# A nanobody against a Burkholderiales antibiotic biosynthesis monooxygenase

The target was an antibiotic biosynthesis monooxygenase from Burkholderiales, possibly one domain of a longer protein. The site spanned helices and neighbouring strands, with hydrophobic side chains lying among polar and charged ones.

Target sequence: MPNASASDPAAPVFRVDKFVVPAEALPEVIAQIKRVHTILEKVPGCLRRRVLSQTGGAGEFNVINYIEWASADAIAAAVQLVQQQFEHEGFDPAAFMKQLGVRADMGFYSEV

Starting nanobody (VHH): EVQLVESGGGLVQAGGSLRLSCVASGISLDKNFTAWYRQPPGNERDWVATILMSVPTYADSVKGRFTVSRDNAKNTLYLQMNSLEPEDTATYYCWDDTYFIWGQGTLVTVSS

Predicted starting complex, target first:
């Protein structure tokens, strides 16, 4: 009944980033998320990628980055690849979000 | 203020060991994607080790010699480095992807 193992490295892992994006920054933020998705589509174990825009509800987050991973191991390789590309381009994601007034709530989830 | 502060670097002979620490303040490292990178003199910064959801991963060059771990009570990321080689000489940096921040680095020099 209870699972003695706290995590299963073969279990899917979900990355969900929730953003509060000012209206004038929406195209630029969405375009940047999609650029990262282009990198990730080449990564083994990156199962699904979605960029979501809020179409209703009272929640404050108006943009969602959603990524499904086959396992936690796949994420580590992908993050390395994205970091290397950011450094190559001179892209600073923290400065980008600050300059555009973006707030973020980023996390990893497992299906229950 | 959010900070990552590395320590534990120094001069060590080949075959020796060091343990690096990265103490976080202003954020919790629990469940975050956190990583060690290193920059050898005159070279680009290279990934060393990552811990995510308690799952460690390693660059091939350090696998079996280095161990990454995290003490959530102390909000500290560790890198245990064994069987050190002169090629491990570098400034070692701690990184956290939630806030896209780097520590200031700690120098490790491995003499032959």
């Amino acid at each position: 009944m209870p699972n003695a193992s706290a995590s299963d490295p073969a279990a899917p892992v979900f990355r969900v980033d929730k953003f509060v994006v000012p209206a004038e920054a929406l195209p630029e933020v969405i375009a940047q998320i999609k650029r990262v998705h282009t990198i990730l589509e080449k990564v083994p174990g990156c199962l699904r990628r979605r960029v979501l825009s809020q179409t209703g509800g009272a929640g404050e987050f108006n943009v969602i980055n959603y990524i499904e991973w086959a396992s936690a191991d796949a994420i580590a390789a992908a993050v390395q690849l994205v970091q290397q590309q950011f450094e190559h381009e001179g892209f600073d994601p923290a400065a980008f979000m600050k300059q555009l007034g973006v707030r973020a709530d980023m996390g990893f989830y497992s299906e229950v | 203020e959010v900070q990552l502060v590395e320590s534990g670097g120094g001069l060590v002979q080949a075959g020796g060991s060091l343990r690096l620490s990265c103490v976080a303040s202003g954020i919790s490292l629990d469940k975050n994607f956190t990583a060690w990178y290193r920059q050898p003199p005159g070279n680009e910064r290279d990934w060393v080790a990552t811990i995510l959801m308690s799952v460690p991963t390693y660059a091939d060059s350090v696998k079996g010699r280095f161990t990454v771990s995290r003490d959530n009570a102390k909000n500290t990321l560790y890198l245990q480095m064994n069987s050190l080689e002169p090629e491990d000489t570098a400034t070692y940096y701690c990184w956290d992807d939630t806030y896209f921040i780097w520590g200031q680095g700690t120098l490790v020099t491995v003499s032959s």

Every structure and binding outcome described here was computed, and none was measured. Residues are numbered sequentially along each chain, without an antibody numbering scheme.

In the starting model, the binder's F33 in CDR1 bridged target V79, on a helix, and F108, on a strand. In CDR2, L52 met target F108 and M53 met target V13. In CDR3, W95 lay against target V79 and Q83, D97 formed a salt bridge with target R15, and F100 covered target P93, M97 and M106. Framework residues Y37 and W47 rested on target Q80. Each mutant was compared with the parent, the best design up to that point.

## F33A + T50S

The double change F33A + T50S left predicted binding about the same, and the starting design remained the parent. Alanine at binder position 33 still touched target V79 but no longer reached F108, while serine in CDR2 gave up a marginal contact with target A76. The binder's N32 and M53 picked up target F108, and its Y37 reached target Q83, which may have compensated for the missing ring.

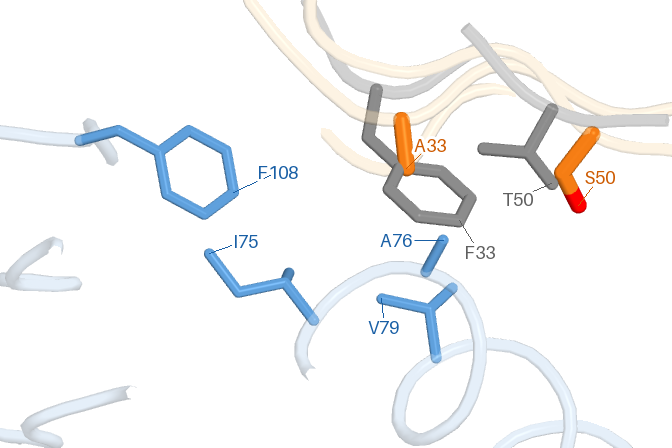
F33A + T50S with target I75, A76, V79 and F108, showing old side chains in gray, new ones in orange and target residues in blue. Throughout, dashed lines are the polar contacts of just the one model drawn; a bond that most other predictions lack is treated as absent in the text.

## F33L

F33L brought a predicted gain and became the parent. Leucine spanned target V79 and F108 as phenylalanine had, and contacts appeared between binder Y37 and target Q83 and between binder L52 and target A72. A smaller hydrophobic side chain that still reached both partners may have let the surrounding surfaces settle together.

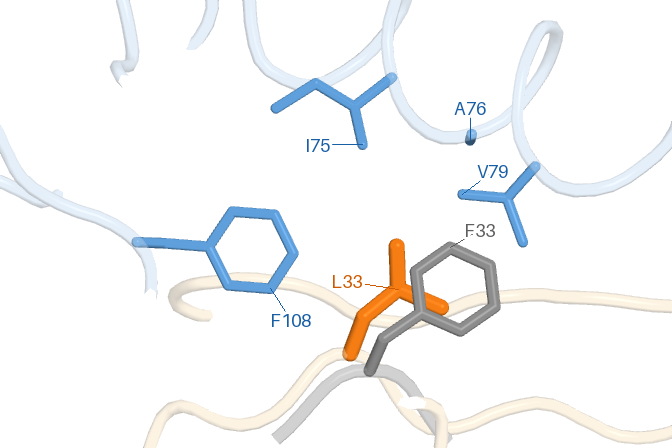
F33L beside target I75, A76, V79 and F108.

## L33Y + T57I

With L33Y + T57I the result was a predicted loss, and neither change was kept. Tyrosine touched target I75 as well as V79 and F108, while CDR2 position 57 switched from target A76 to A72. Binder M53 gained target F108, but binder Y37 lost target Q83. Restoring an aromatic ring may have undone the fit that leucine allowed, although T57I could equally have been responsible.

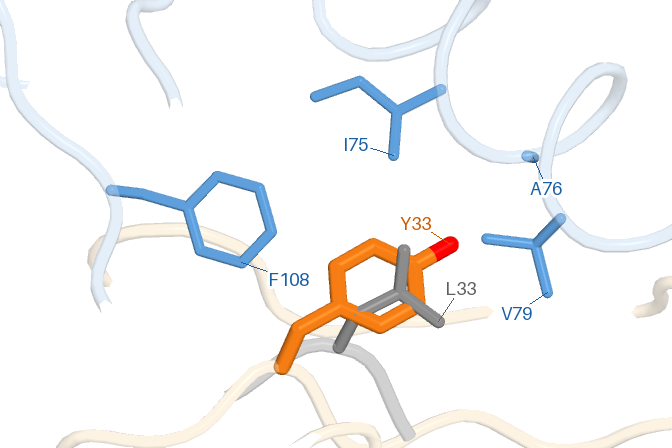
L33Y with target I75, A76, V79 and F108.

## V55S

V55S made no appreciable difference to predicted binding and was set aside. The CDR2 serine kept valine's contact with target P9 and added a hydrogen bond to target D73. A hydroxyl suits a carboxylate, but both must give up bonds to water in order to pair, so the net benefit may have been negligible.

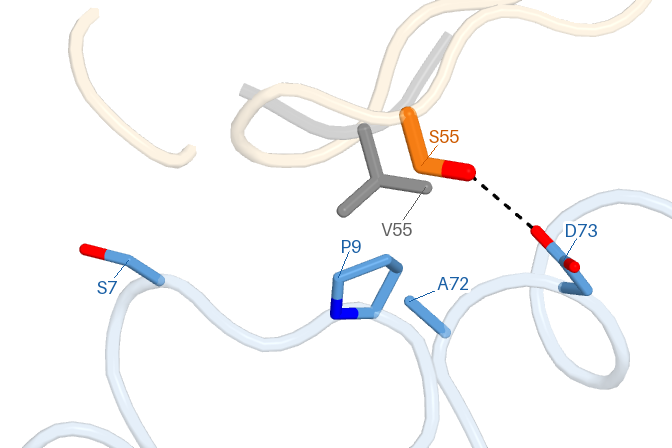
V55S near target S7, P9, A72 and D73.

## L33D + T98E + Y99F

A large predicted loss followed L33D + T98E + Y99F, and the parent stood. This mutant could not be placed reliably on the target, so its contacts were unknown. In the parent, L33 had lain against target V79 and F108, whereas T98 and Y99 in CDR3 only grazed target M106 and A94, respectively. The cost of burying a carboxylate against hydrophobic residues makes L33D a plausible cause, though it was not tested alone.

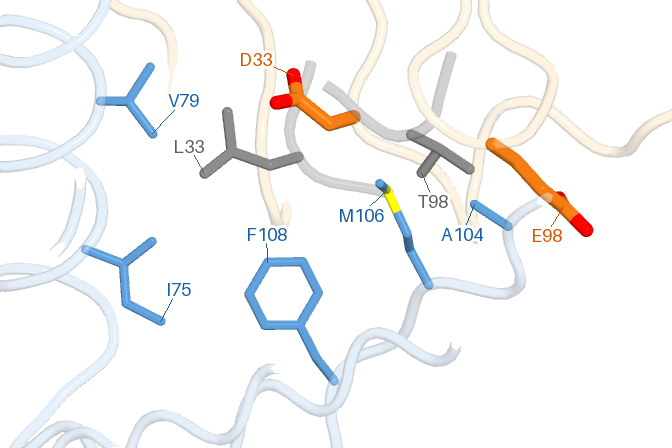
L33D + T98E with target I75, V79, A104, M106 and F108.

## K31R + D97G

The mutant K31R + D97G gave a predicted gain, and both changes were carried forward. In CDR1, lysine had brushed target F108, and arginine found no lasting partner. Glycine at 97 exchanged the salt bridge to target R15 for a backbone hydrogen bond.

Contacts shifted throughout CDR3. The backbone of T98 also bonded to target R15, W95 formed a hydrogen bond with target Q83, and Y99 reached target A104, while F100 left target M97 and M106. Glycine's flexibility may have allowed a better loop arrangement, but a contribution from K31R could not be excluded.

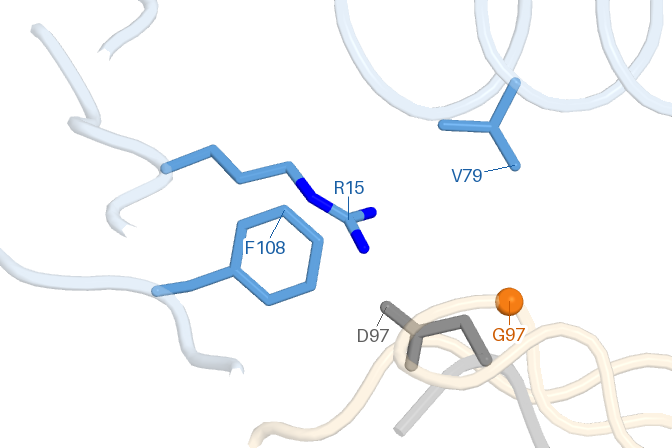
D97G beside target R15, V79 and F108.

## G97L + T98D + Y99F

Together, G97L + T98D + Y99F produced a predicted loss and were dropped. Leucine at 97 lay against target R15, V79 and F108, and aspartate at 98 formed a salt bridge with R15 while staying on target M106. However, both backbone hydrogen bonds to R15 disappeared. Binder Y99 had touched target A104 and M106 and bonded to the M106 backbone, whereas phenylalanine merely skimmed target A94.

Binder W95 also lost its hydrogen bond to target Q83, and binder F100 traded target V82 and F86 for M97. The new contacts apparently did not repay the lost hydrogen bonds.

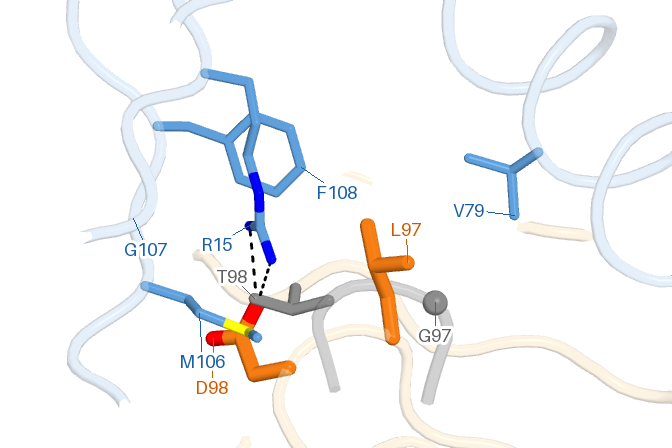
G97L + T98D among target R15, V79, M106, G107 and F108.

## S54E + V55S + G97N + F100L

The combination S54E + V55S + G97N + F100L yielded a predicted gain and became the parent. Binder position 54 had no stable partner before or after, and position 55 traded its contact with target P9 for a hydrogen bond to D73. Asparagine at 97 bonded to target R15 and touched V79, a sensible role for a short amide between a charged and a hydrophobic residue. Binder F100 had lain against target V82, Q83, F86 and P93, whereas leucine sat on P93 and M106.

Binder W95 and T98 lost their hydrogen bonds to target Q83 and R15, respectively, and binder Y99 left target A104. No single change could be credited, and V55S alone had been neutral in an earlier parent.

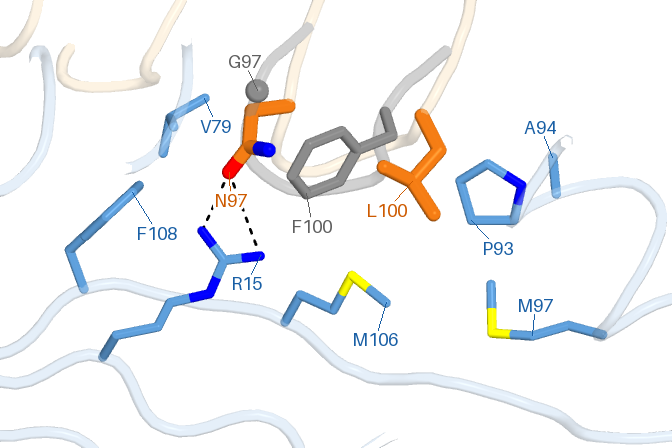
G97N + F100L with target R15, V79, P93, A94, M97, M106 and F108.

## L33I

The single change L33I led to a predicted loss, so leucine stayed. Both isomers touched target V79 and F108, and the contacts did not explain the difference. Isoleucine branches closer to the backbone, which may have suited this space less well.

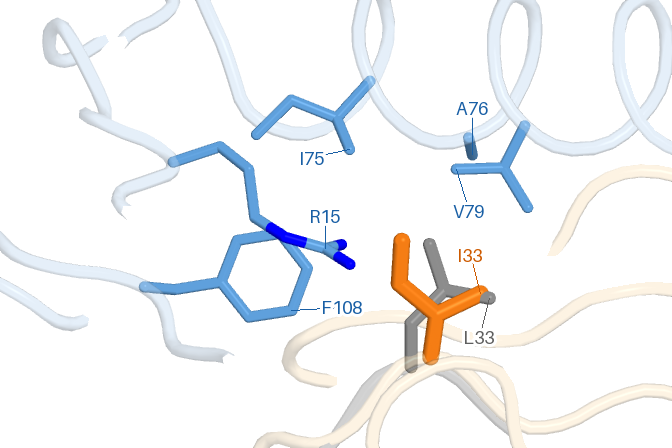
L33I with target R15, I75, A76, V79 and F108.

## S55V + W95T + N97Q

S55V + W95T + N97Q incurred a large predicted loss and was discarded. Valine at 55 touched target S7 and P9 in place of the hydrogen bond to D73. Threonine at 95 reached neither target V79 nor Q83, and glutamine at 97 kept target V79 but lost the bond to R15. Binder L52 also left target A72, and binder L100 left target M106. Removing a broad indole ring along with the hydrogen bonds probably loosened several parts of the interface, in shares that could not be separated.

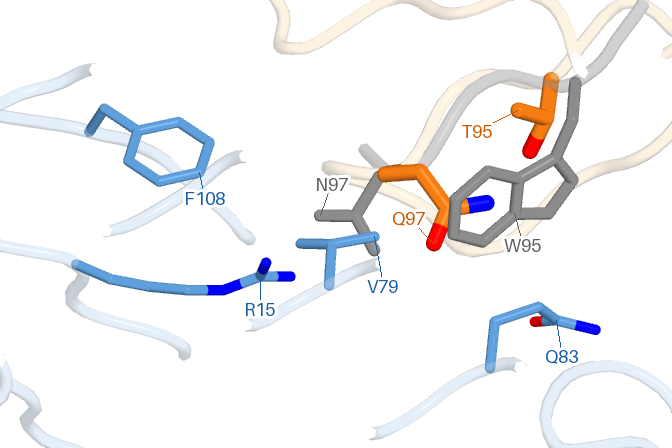
W95T + N97Q facing target R15, V79, Q83 and F108.

## T98L

Predicted binding was essentially unchanged by T98L, and the parent kept threonine. Leucine extended this position's reach from target M106 to G107 and F108, and binder L100 gained target A94. Although the hydrophobic side chain matched that strand chemically, wider contact did not translate into a predicted gain.

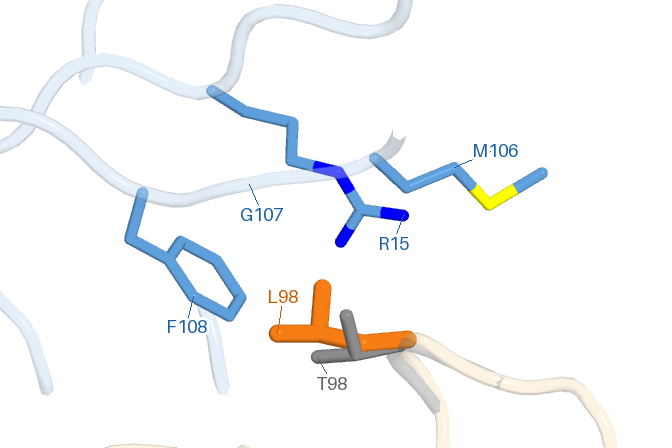
T98L beside target R15, M106, G107 and F108.

## S28I + T98L

The pair S28I + T98L gave neither a predicted gain nor a loss and was not adopted. Position 28 in CDR1 made no persistent contact as either serine or isoleucine. Leucine at 98 again lay along target M106, G107 and F108, with the same outcome as when it was tried alone.

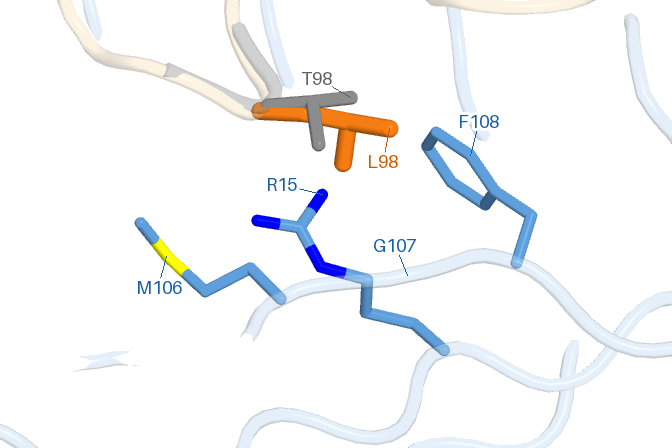
T98L, from the double mutant, with target R15, M106, G107 and F108.

## P56L

A predicted gain came from P56L, which was carried forward. Neither proline nor leucine at this CDR2 position held a contact with the target, so the effect was presumably indirect. In the binder's framework, E44 gained a hydrogen bond to target H88 and the R45 backbone gained one to target Q84, while binder S55 came against target A72. Releasing proline's constraint on the backbone may have let the nanobody seat itself differently along the helix.

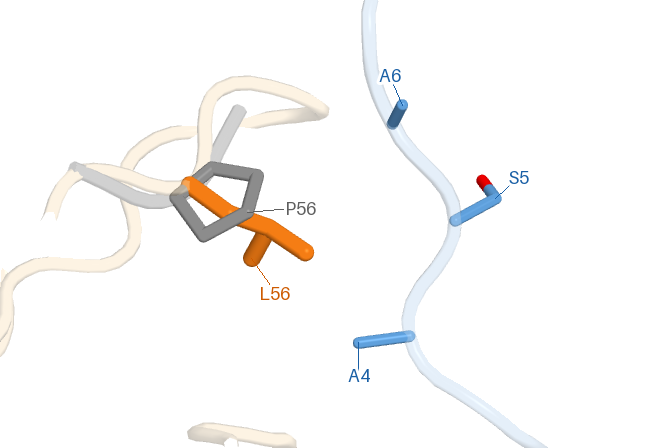
P56L shown with target A4, S5 and A6.

## T50P + S55A

T50P + S55A resulted in a large predicted loss, leaving the parent in place. The modelling found no dependable arrangement for the complex. In the parent, T50 had touched target A76, and S55 had met target A72 and hydrogen-bonded to D73. Alanine lacks the hydroxyl for that bond, and proline may have distorted the strand leading into CDR2. Earlier designs had tolerated serine at 50 and valine at 55, which cast suspicion on proline without isolating it.

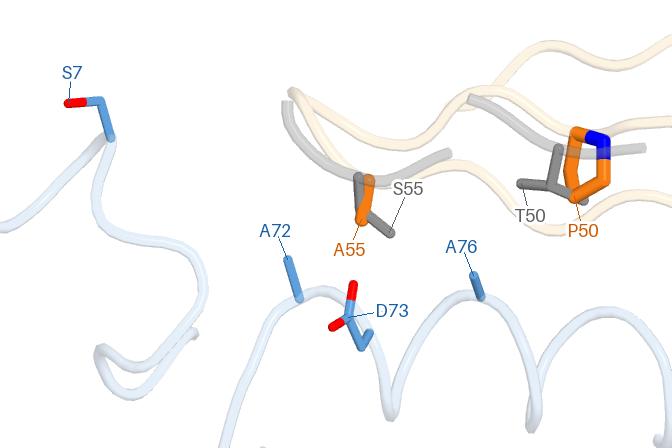
T50P + S55A with target S7, A72, D73 and A76.

## N32S + L52I + T98L

The mutant N32S + L52I + T98L showed a predicted gain and became the parent. Serine at 32 lightly touched target F108, where asparagine had had no stable contact. Isoleucine at 52 kept leucine's partners, target A72, I75 and F108, and leucine at 98 again covered target M106, G107 and F108. Binder S55 lay less closely against target D73 but kept its hydrogen bond.

All three changes bordered target F108, suggesting a better joint fit around that ring. Because T98L had been neutral before, the gain probably depended on its companions or on the altered parent.

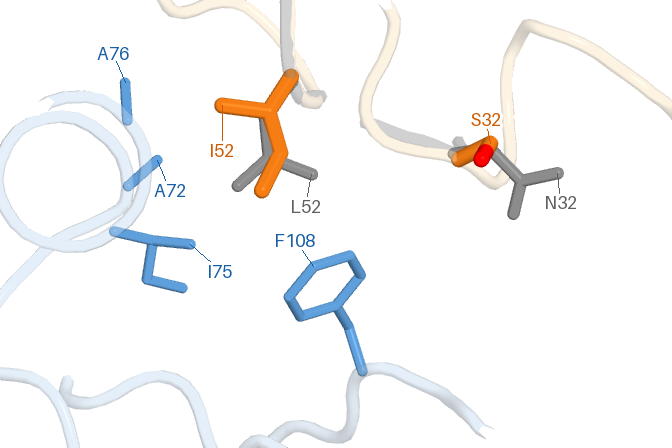
N32S + L52I near target A72, I75, A76 and F108.

## S32K + S55G + L100I

For S32K + S55G + L100I the predicted loss was large, and none of the changes was retained. Lysine at 32 lost the faint contact with target F108, and glycine at 55 lost both target A72 and the hydrogen bond to D73. Isoleucine at 100 touched target P93, A94 and M106, just as leucine had. The clearest damage was at position 55, but the added charge or the altered branching could also have mattered.

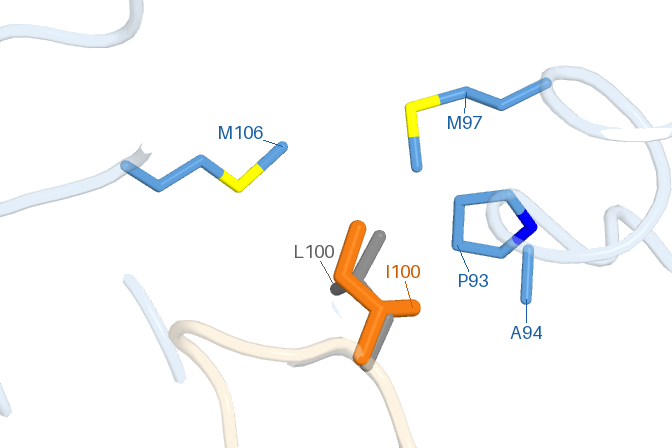
L100I against target P93, A94, M97 and M106.

## The final design

The best design was the parent established by N32S + L52I + T98L. Relative to the start it carried K31R + N32S + F33L + L52I + S54E + V55S + P56L + D97N + T98L + F100L, and it showed a large predicted gain with a confidently modelled interface.

Final sequence: EVQLVESGGGLVQAGGSLRLSCVASGISLDRSLTAWYRQPPGNERDWVATIIMESLTYADSVKGRFTVSRDNAKNTLYLQMNSLEPEDTATYYCWDNLYLIWGQGTLVTVSS

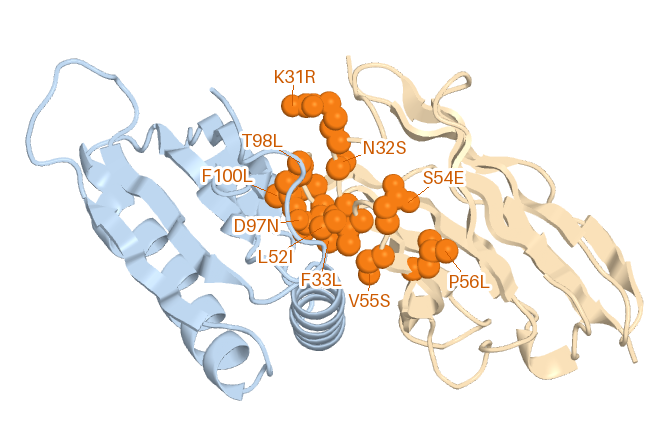
The whole final complex, with the target in pale blue, the binder in pale orange and side chains that differ from the start as orange spheres.

## What this target wants from a binder

The predictions favored aliphatic side chains around target V79 and F108. The clearest case was leucine at binder position 33, which outperformed both phenylalanine and isoleucine in single changes. Binder I52 and L98 also bordered target F108, and binder L100 covered target P93, A94 and M106, although these three were accepted only in combinations. Binder W95 supplied a broad ring against target V79 and Q83.

Around this core, the favored designs placed small, neutral hydrogen-bonding groups opposite target charges: binder S55 at D73 and binder N97 at R15, where a salt bridge was dispensable. The final framework followed the target helix, with binder W47, Y37, R45 and E44 meeting target Q80, Q83, E87 and H88, respectively. Leucine was preferred to proline at binder position 56 despite making no lasting contact.

The predictions argued against isoleucine at binder position 33. With less certainty, because the changes came in groups, they also argued against tyrosine or a charge at 33, proline at 50, a small residue at 95, and giving up the hydrogen bonds to target R15 and D73.